User: The target is a Utp12 domain-containing protein of the small-subunit processome, from Strongyloidea. What site does my 72-residue minibinder face?

Target sequence: MASLRLNDTKLIQQTMESTELNQVALVVQALPINYAEKLLKWMADGQVVANSPHVHFYMIWLRHILNVHGMRLKGRTDVAILTGIQQIVAHHTQLISKLADQNKFALRYILAARKQKANRNVESMEC

Starting binder: NNMSPDELIDLILRNLDRFESDMDALVEEEHGDPDDLPDDELREAQDEILQRAIESFGGPEALEAFIAAAQQ

This is the structural model for those sequences.
């Protein structure tokens, strides 16, 4: 019986949010495979995205779960659950990558403008 | 739809690698090396960056409407 009930959801959130980021890999390595599958089903729920300001923690957890348990999960987990997770991950990755690209372009323009200003000052002094 | 579980897991992991790399770059620009930050400071920086990315999308209402529409 798949049982992502309200109590299971709250416990999952509390566990993830209380775990230090540098300890997530250790916790995931100790995690039984059936519990890892429960976490995947929980993450595939679109309500997680709408109701959590901490989706980046779930991304960290998801990476470790797939790295440690992925070989066994691919034979156990419904394709629809994996498809739902991929959509959530792809969407949030696009949001973060777009912001990171915007910052890189802005910094490059600032540095280029400073270099042009410095070159103009040197040319004036040489005249 | 027609992706195998292997292909889906590989795609998810590639996206997660990009997500973590870009998040780390954003944190480093504002706060220094993420590996050197205390856990609570790293979490706060990541939360702020995610909120900024949502605002760039069009704000939290636009994101919620998009997610709700996708679930229909």
């Amino acid at each position: 019986m798949a049982s992502l009930r309200l109590n299971d959801t709250k416990l999952i959130q509390q566990t993830m949010e209380s775990t230090e980021l540098n300890q997530v890999a250790l916790v995931v390595q100790a995690l039984p495979i059936n519990y890892a599958e429960k976490l995947l089903k929980w993450m595939a729920d679109g309500q997680v995205v709408a109701n959590s300001p901490h989706v980046h923690f779930y991304m960290i957890w998801l990476r470790h779960i797939l790295n440690v348990h992925g070989m066994r999960l691919k034979g156990r987990t419904d394709v629809a659950i994996l498809t739902g997770i991929q959509q959530i991950v792809a969407h949030h990755t696009q949001l973060i990558s777009k912001l990171a690209d915007q910052n890189k372009f802005a910094l490059r323009y600032i540095l280029a403008a400073r270099k042009q200003k410095a070159n103009r000052n040197v040319e004036s002094m040489e005249c | 739809n027609n992706m195998s579980p292997d292909e889906l897991i590989d795609l998810i992991l590639r996206n997660l690698d990009r997500f973590e790399s870009d998040m780390d770059a954003l944190v480093e620009e504002e706060h220094g090396d993420p590996d050197d930050l205390p856990d609570d400071e790293l979490r706060e920086a990541q939360d702020e960056i995610l909120q900024r990315a949502i605002e760039s999308f069009g704000g939290p209402e636009a994101l919620e409407a998009f997610i709700a529409a996708a679930q229909q």

Expert: A mostly helical surface that mixes hydrophobic side chains with histidines and charged residues. All structures and binding outcomes here are computed, and none has been measured.

User: Taking the starting binder as the parent sequence, is binding impaired by L26Q?

Expert: Not at all; it's predicted to be enhanced. In helix 1, leucine rests against target L99, A100 and N103. Glutamine instead hydrogen-bonds to N103, which loses its bond to binder E29. An amide plausibly suits this polar partner better. This variant becomes the parent sequence.

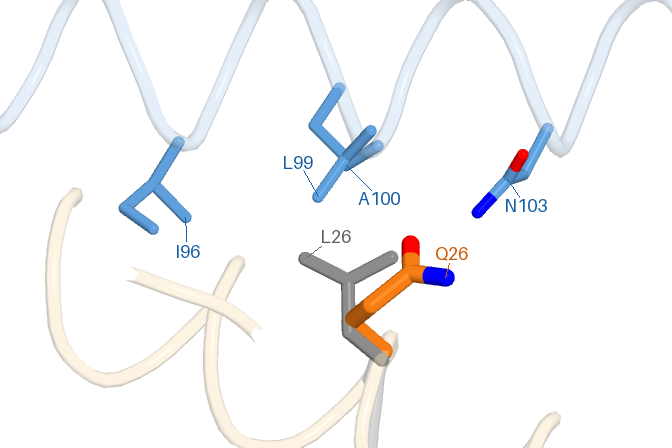
L26Q beside target I96, L99, A100 and N103, with the old side chain gray, the new one orange and target residues blue. Throughout, dashed lines are the polar contacts of just the one model drawn; some don't hold up in repeat predictions, and the text doesn't count them.

User: Assume L16F/L50M/F66I is introduced. Is binding predicted to drop?

Expert: No, it's predicted to stay level. In helix 1, F16 keeps leucine's contacts with target M59, L62, R63 and V89. In helix 2, M50 retains target V55 and I96 and trades H56 for H92 and L95. In helix 3, I66 largely loses the ring's contact with target H91. None of these edits is kept.

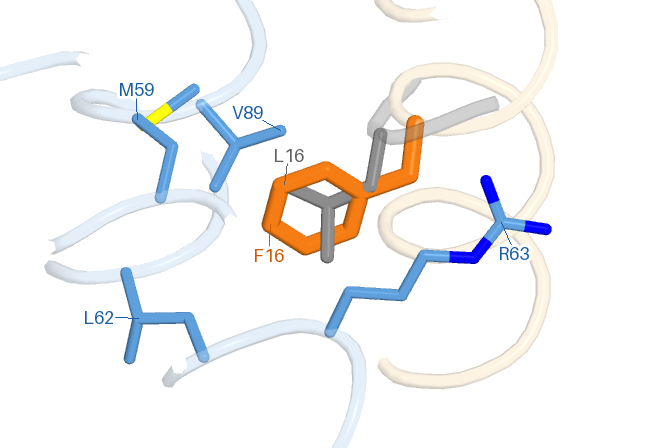
L16F among target M59, L62, R63 and V89.

User: Does L16M make the binder stick better?

Expert: No, predicted binding is worse, so leucine stays. Methionine meets the same target residues, while binder D39 and L42 lose their hold around target L21. The local contacts don't explain the drop; perhaps flexible methionine costs more to order than leucine or phenylalanine.

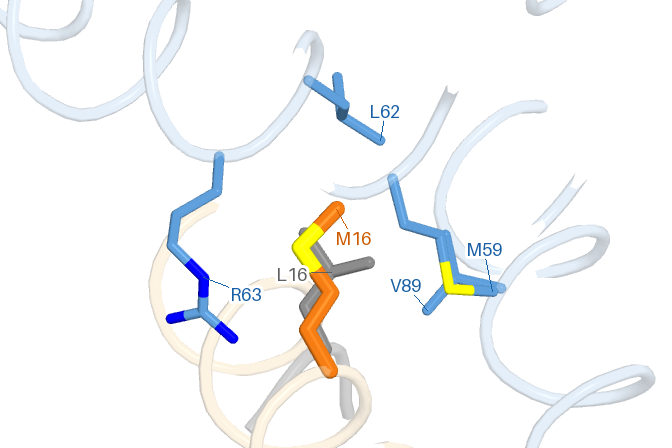
L16M among target M59, L62, R63 and V89.

User: Is E20V a gain-of-affinity edit?

Expert: No, computed affinity is about unchanged. This helix 1 glutamate only grazes target M59, I60 and R63, and valine just brushes R63, so there seems little to lose. The parent sequence stands.

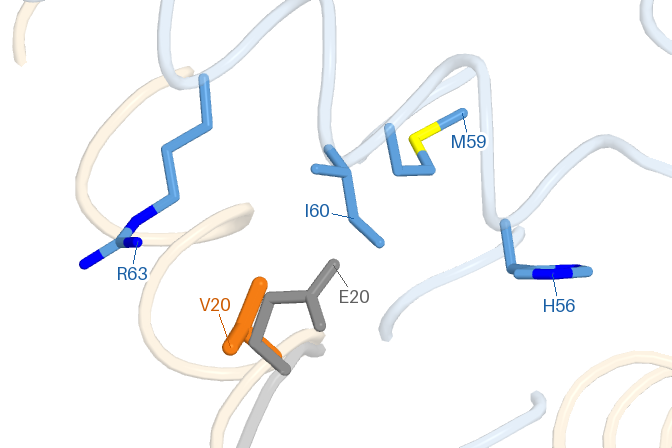
E20V near target H56, M59, I60 and R63.

User: Can you tell me whether D39Y improves or worsens binding?

Expert: It worsens predicted binding. In helix 2, tyrosine keeps aspartate's packing and backbone hydrogen bond with target L21 but loses target E20. Binder L42 and R43 also come away from L21, suggesting that the bulky ring unsettles its neighbours. Aspartate stays.

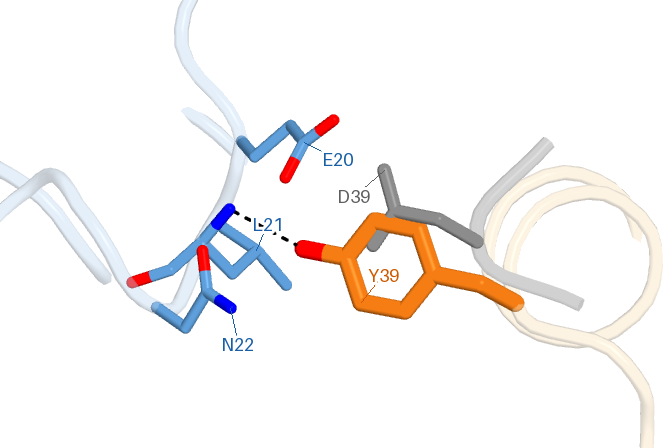
D39Y beside target E20, L21 and N22.

User: Does L13Q improve binding, or is it a liability?

Expert: Neither; it's modelled as neutral. The helix 1 leucine lies against target R63 and L66, whereas glutamine keeps only L66, which may be enough. The edit is not carried forward.

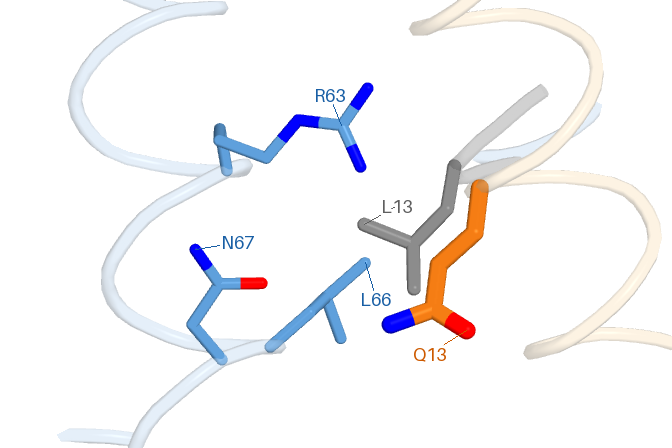
L13Q beside target R63, L66 and N67.

User: Is binding impaired by L13Q/E29A/G59S?

Expert: No, it's predicted to be preserved. Q13 again touches target L66, with a backbone hydrogen bond to R63 replacing leucine's packing there. In helix 1, A29 gives up a marginal contact with target N103, and binder loop position 59 has no lasting contact either way. The parent sequence is unchanged.

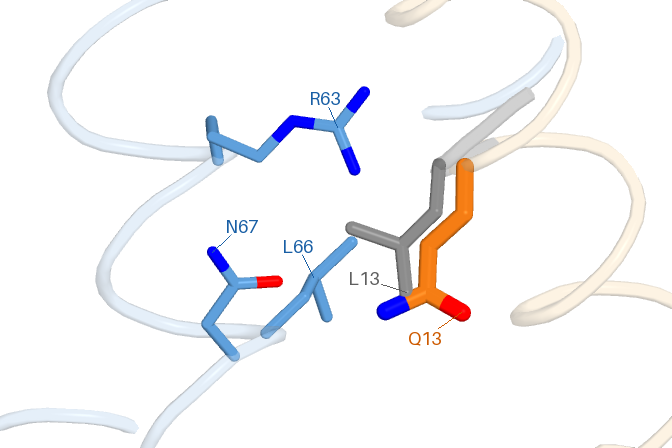
The L13Q edit of this variant, with target R63, L66 and N67.

User: Assume R43Q is introduced. Is binding predicted to drop?

Expert: No, it's expected to stay level. The helix 2 arginine hydrogen-bonds to the backbone of target E17 and T19 and leans on L21 and F57; glutamine only skims the latter pair. The contacts don't explain why that loss is tolerated. Arginine stays.

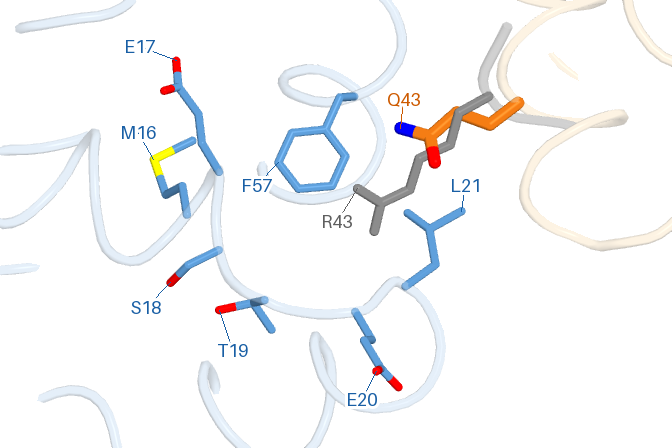
R43Q with target M16, E17, S18, T19, E20, L21 and F57.

User: Does L8Y make the binder stick better?

Expert: No, predicted binding stays roughly where it was. In helix 1, tyrosine keeps leucine's contacts with target L82, T83 and Q86, reaches V79 and hydrogen-bonds to T83. The cost of stripping water from its hydroxyl may offset these additions. Leucine is retained.

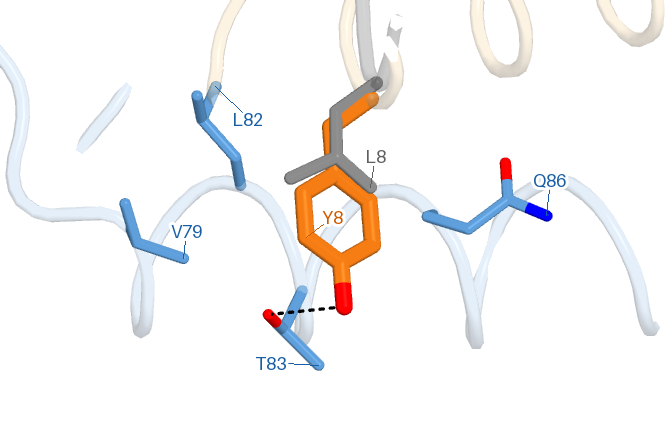
L8Y against target V79, L82, T83 and Q86.

User: Is Q46R a gain-of-affinity edit?

Expert: Yes, predicted affinity improves. In helix 2, glutamine both touches and hydrogen-bonds to target H56. Arginine does the same and extends to target I60, while binder L50 gains target H92. The longer side chain probably covers more hydrophobic surface while still offering a polar tip. This variant becomes the parent sequence.

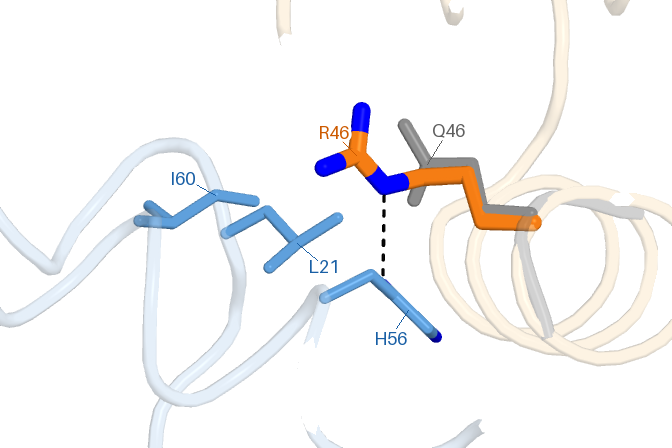
Q46R with target L21, H56 and I60.

User: Can you tell me whether D6E improves or worsens binding?

Expert: Neither; it looks neutral in the prediction. Early in helix 1, aspartate forms a salt bridge with target K74. The longer glutamate keeps contact but loses the bridge, suggesting that this pairing contributes little. The edit is not kept.

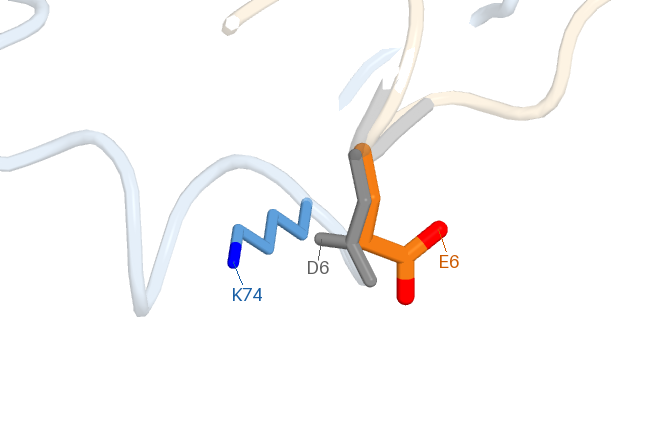
D6E beside target K74.

User: Does A62L improve binding, or is it a liability?

Expert: Neither; computed binding is much the same. In helix 3, leucine settles against target H91, which alanine hardly reaches, while binder L8 loses target T83. The two effects may cancel. Alanine stays.

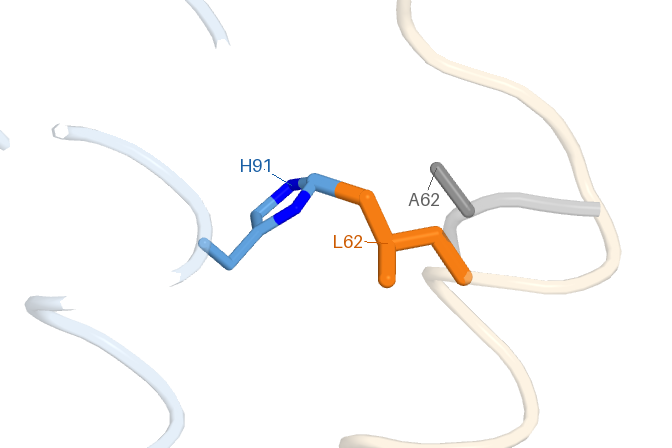
A62L beside target H91.

User: Is binding impaired by F19M/L50M/F66S?

Expert: Not at all; predicted binding is enhanced. In helix 1, M19 keeps target M59, H92 and T93 but releases H56 and I96. In helix 2, M50 trades target P53 for V55, retaining H56, H92 and I96. In helix 3, the small S66 gives up target Q87 and I88 and only grazes H91.

Binder E20 gains a hydrogen bond to target H56 as binder R46 loses its own, and binder M23 now touches that histidine. Removing the ring at position 19 may make room for this, but no single edit can be credited. All three enter the parent sequence.

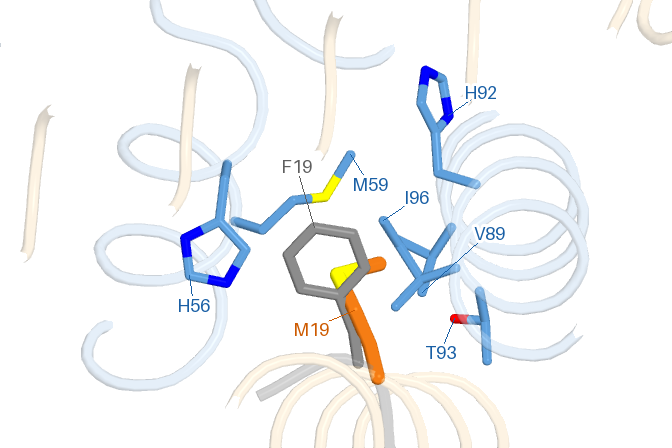
F19M among target H56, M59, V89, H92, T93 and I96.

User: Assume L11G/M23L/P60L is introduced. Is binding predicted to drop?

Expert: Yes, it's predicted to drop sharply. In helix 1, G11 all but loses leucine's contact with target Q86, while L23 keeps methionine's partners, target H56 and I96. In helix 3, L60 leaves target A50 and scarcely reaches H91. Binder E20 also loses its bond to target H56. Glycine may destabilize the helix, though the edits aren't tested separately. None is kept.

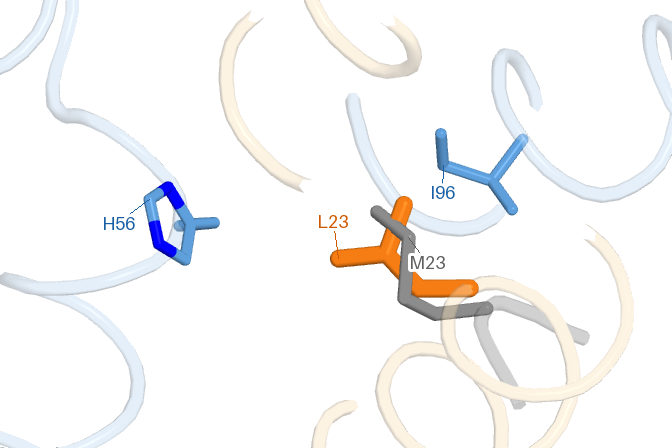
M23L beside target H56 and I96.

User: Does L63V make the binder stick better?

Expert: No, modelled binding hardly moves. The helix 3 leucine spans target H91, H92 and L95, whereas the shorter valine reaches only H91. Binder F57 and S66 gain contact with that histidine, perhaps compensating. The parent sequence stands.

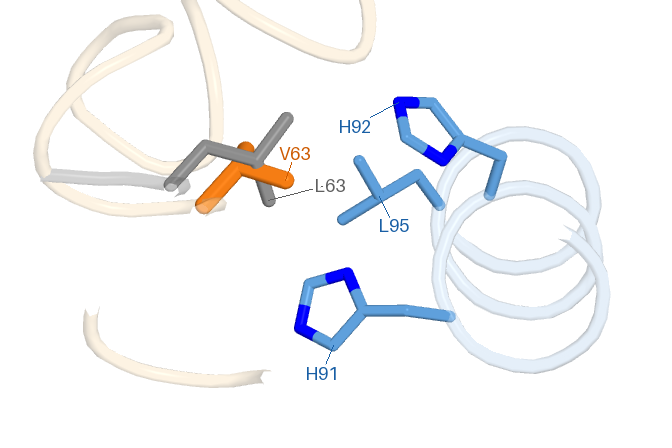
L63V near target H91, H92 and L95.

User: Is I12L a gain-of-affinity edit?

Expert: No, predicted affinity is essentially unchanged. At this helix 1 position, both isomers nestle against target L66, I85, Q86 and V89, so hydrophobic bulk seems to matter more than branching. Isoleucine stays.

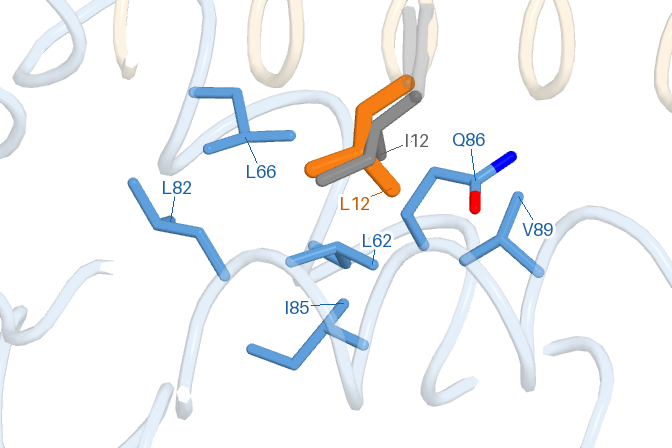
I12L among target L62, L66, L82, I85, Q86 and V89.

User: Which design is best overall?

Expert: The one carrying F19M/L26Q/Q46R/L50M/F66S. It is predicted to bind far better than the start, with a confidently modelled interface.

Final binder: NNMSPDELIDLILRNLDRMESDMDAQVEEEHGDPDDLPDDELREARDEIMQRAIESFGGPEALEASIAAAQQ

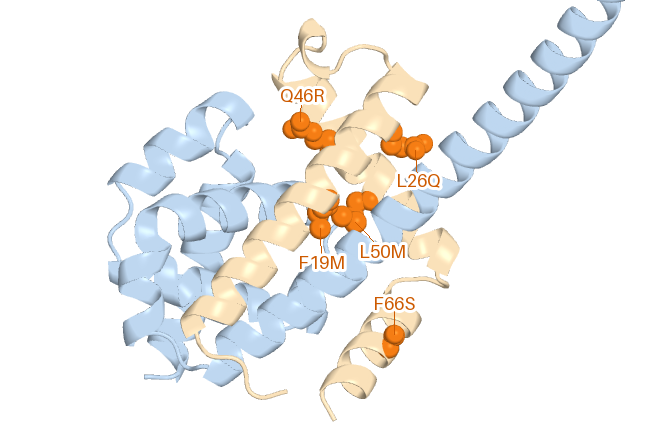
The whole final complex, with the target pale blue, the binder pale orange and side chains that differ from the start as orange spheres.

User: What does this target want from a binder?

Expert: The predictions favor a hydrophobic face on helix 1, where binder L8, I9, I12, L13, L16 and M19 cover the target surface around M59, L66, L82 and V89. Binder M23 and M50 add nonpolar packing around target H56 and I96.

Around that core, they favor glutamine at binder position 26 to hydrogen-bond with target N103, a long arginine at 46 alongside target H56, and the small aspartate at 39 near target L21. Methionines at binder positions 19 and 50 with serine at 66 are supported only as a set. Binder positions 6, 8, 12, 13, 20, 43, 62 and 63 tolerate the replacements tried, and added contacts alone don't ensure a gain.

The predictions argue against methionine at binder position 16, tyrosine at 39 and, most strongly, the L11G/M23L/P60L combination, which puts a glycine into the main interface helix.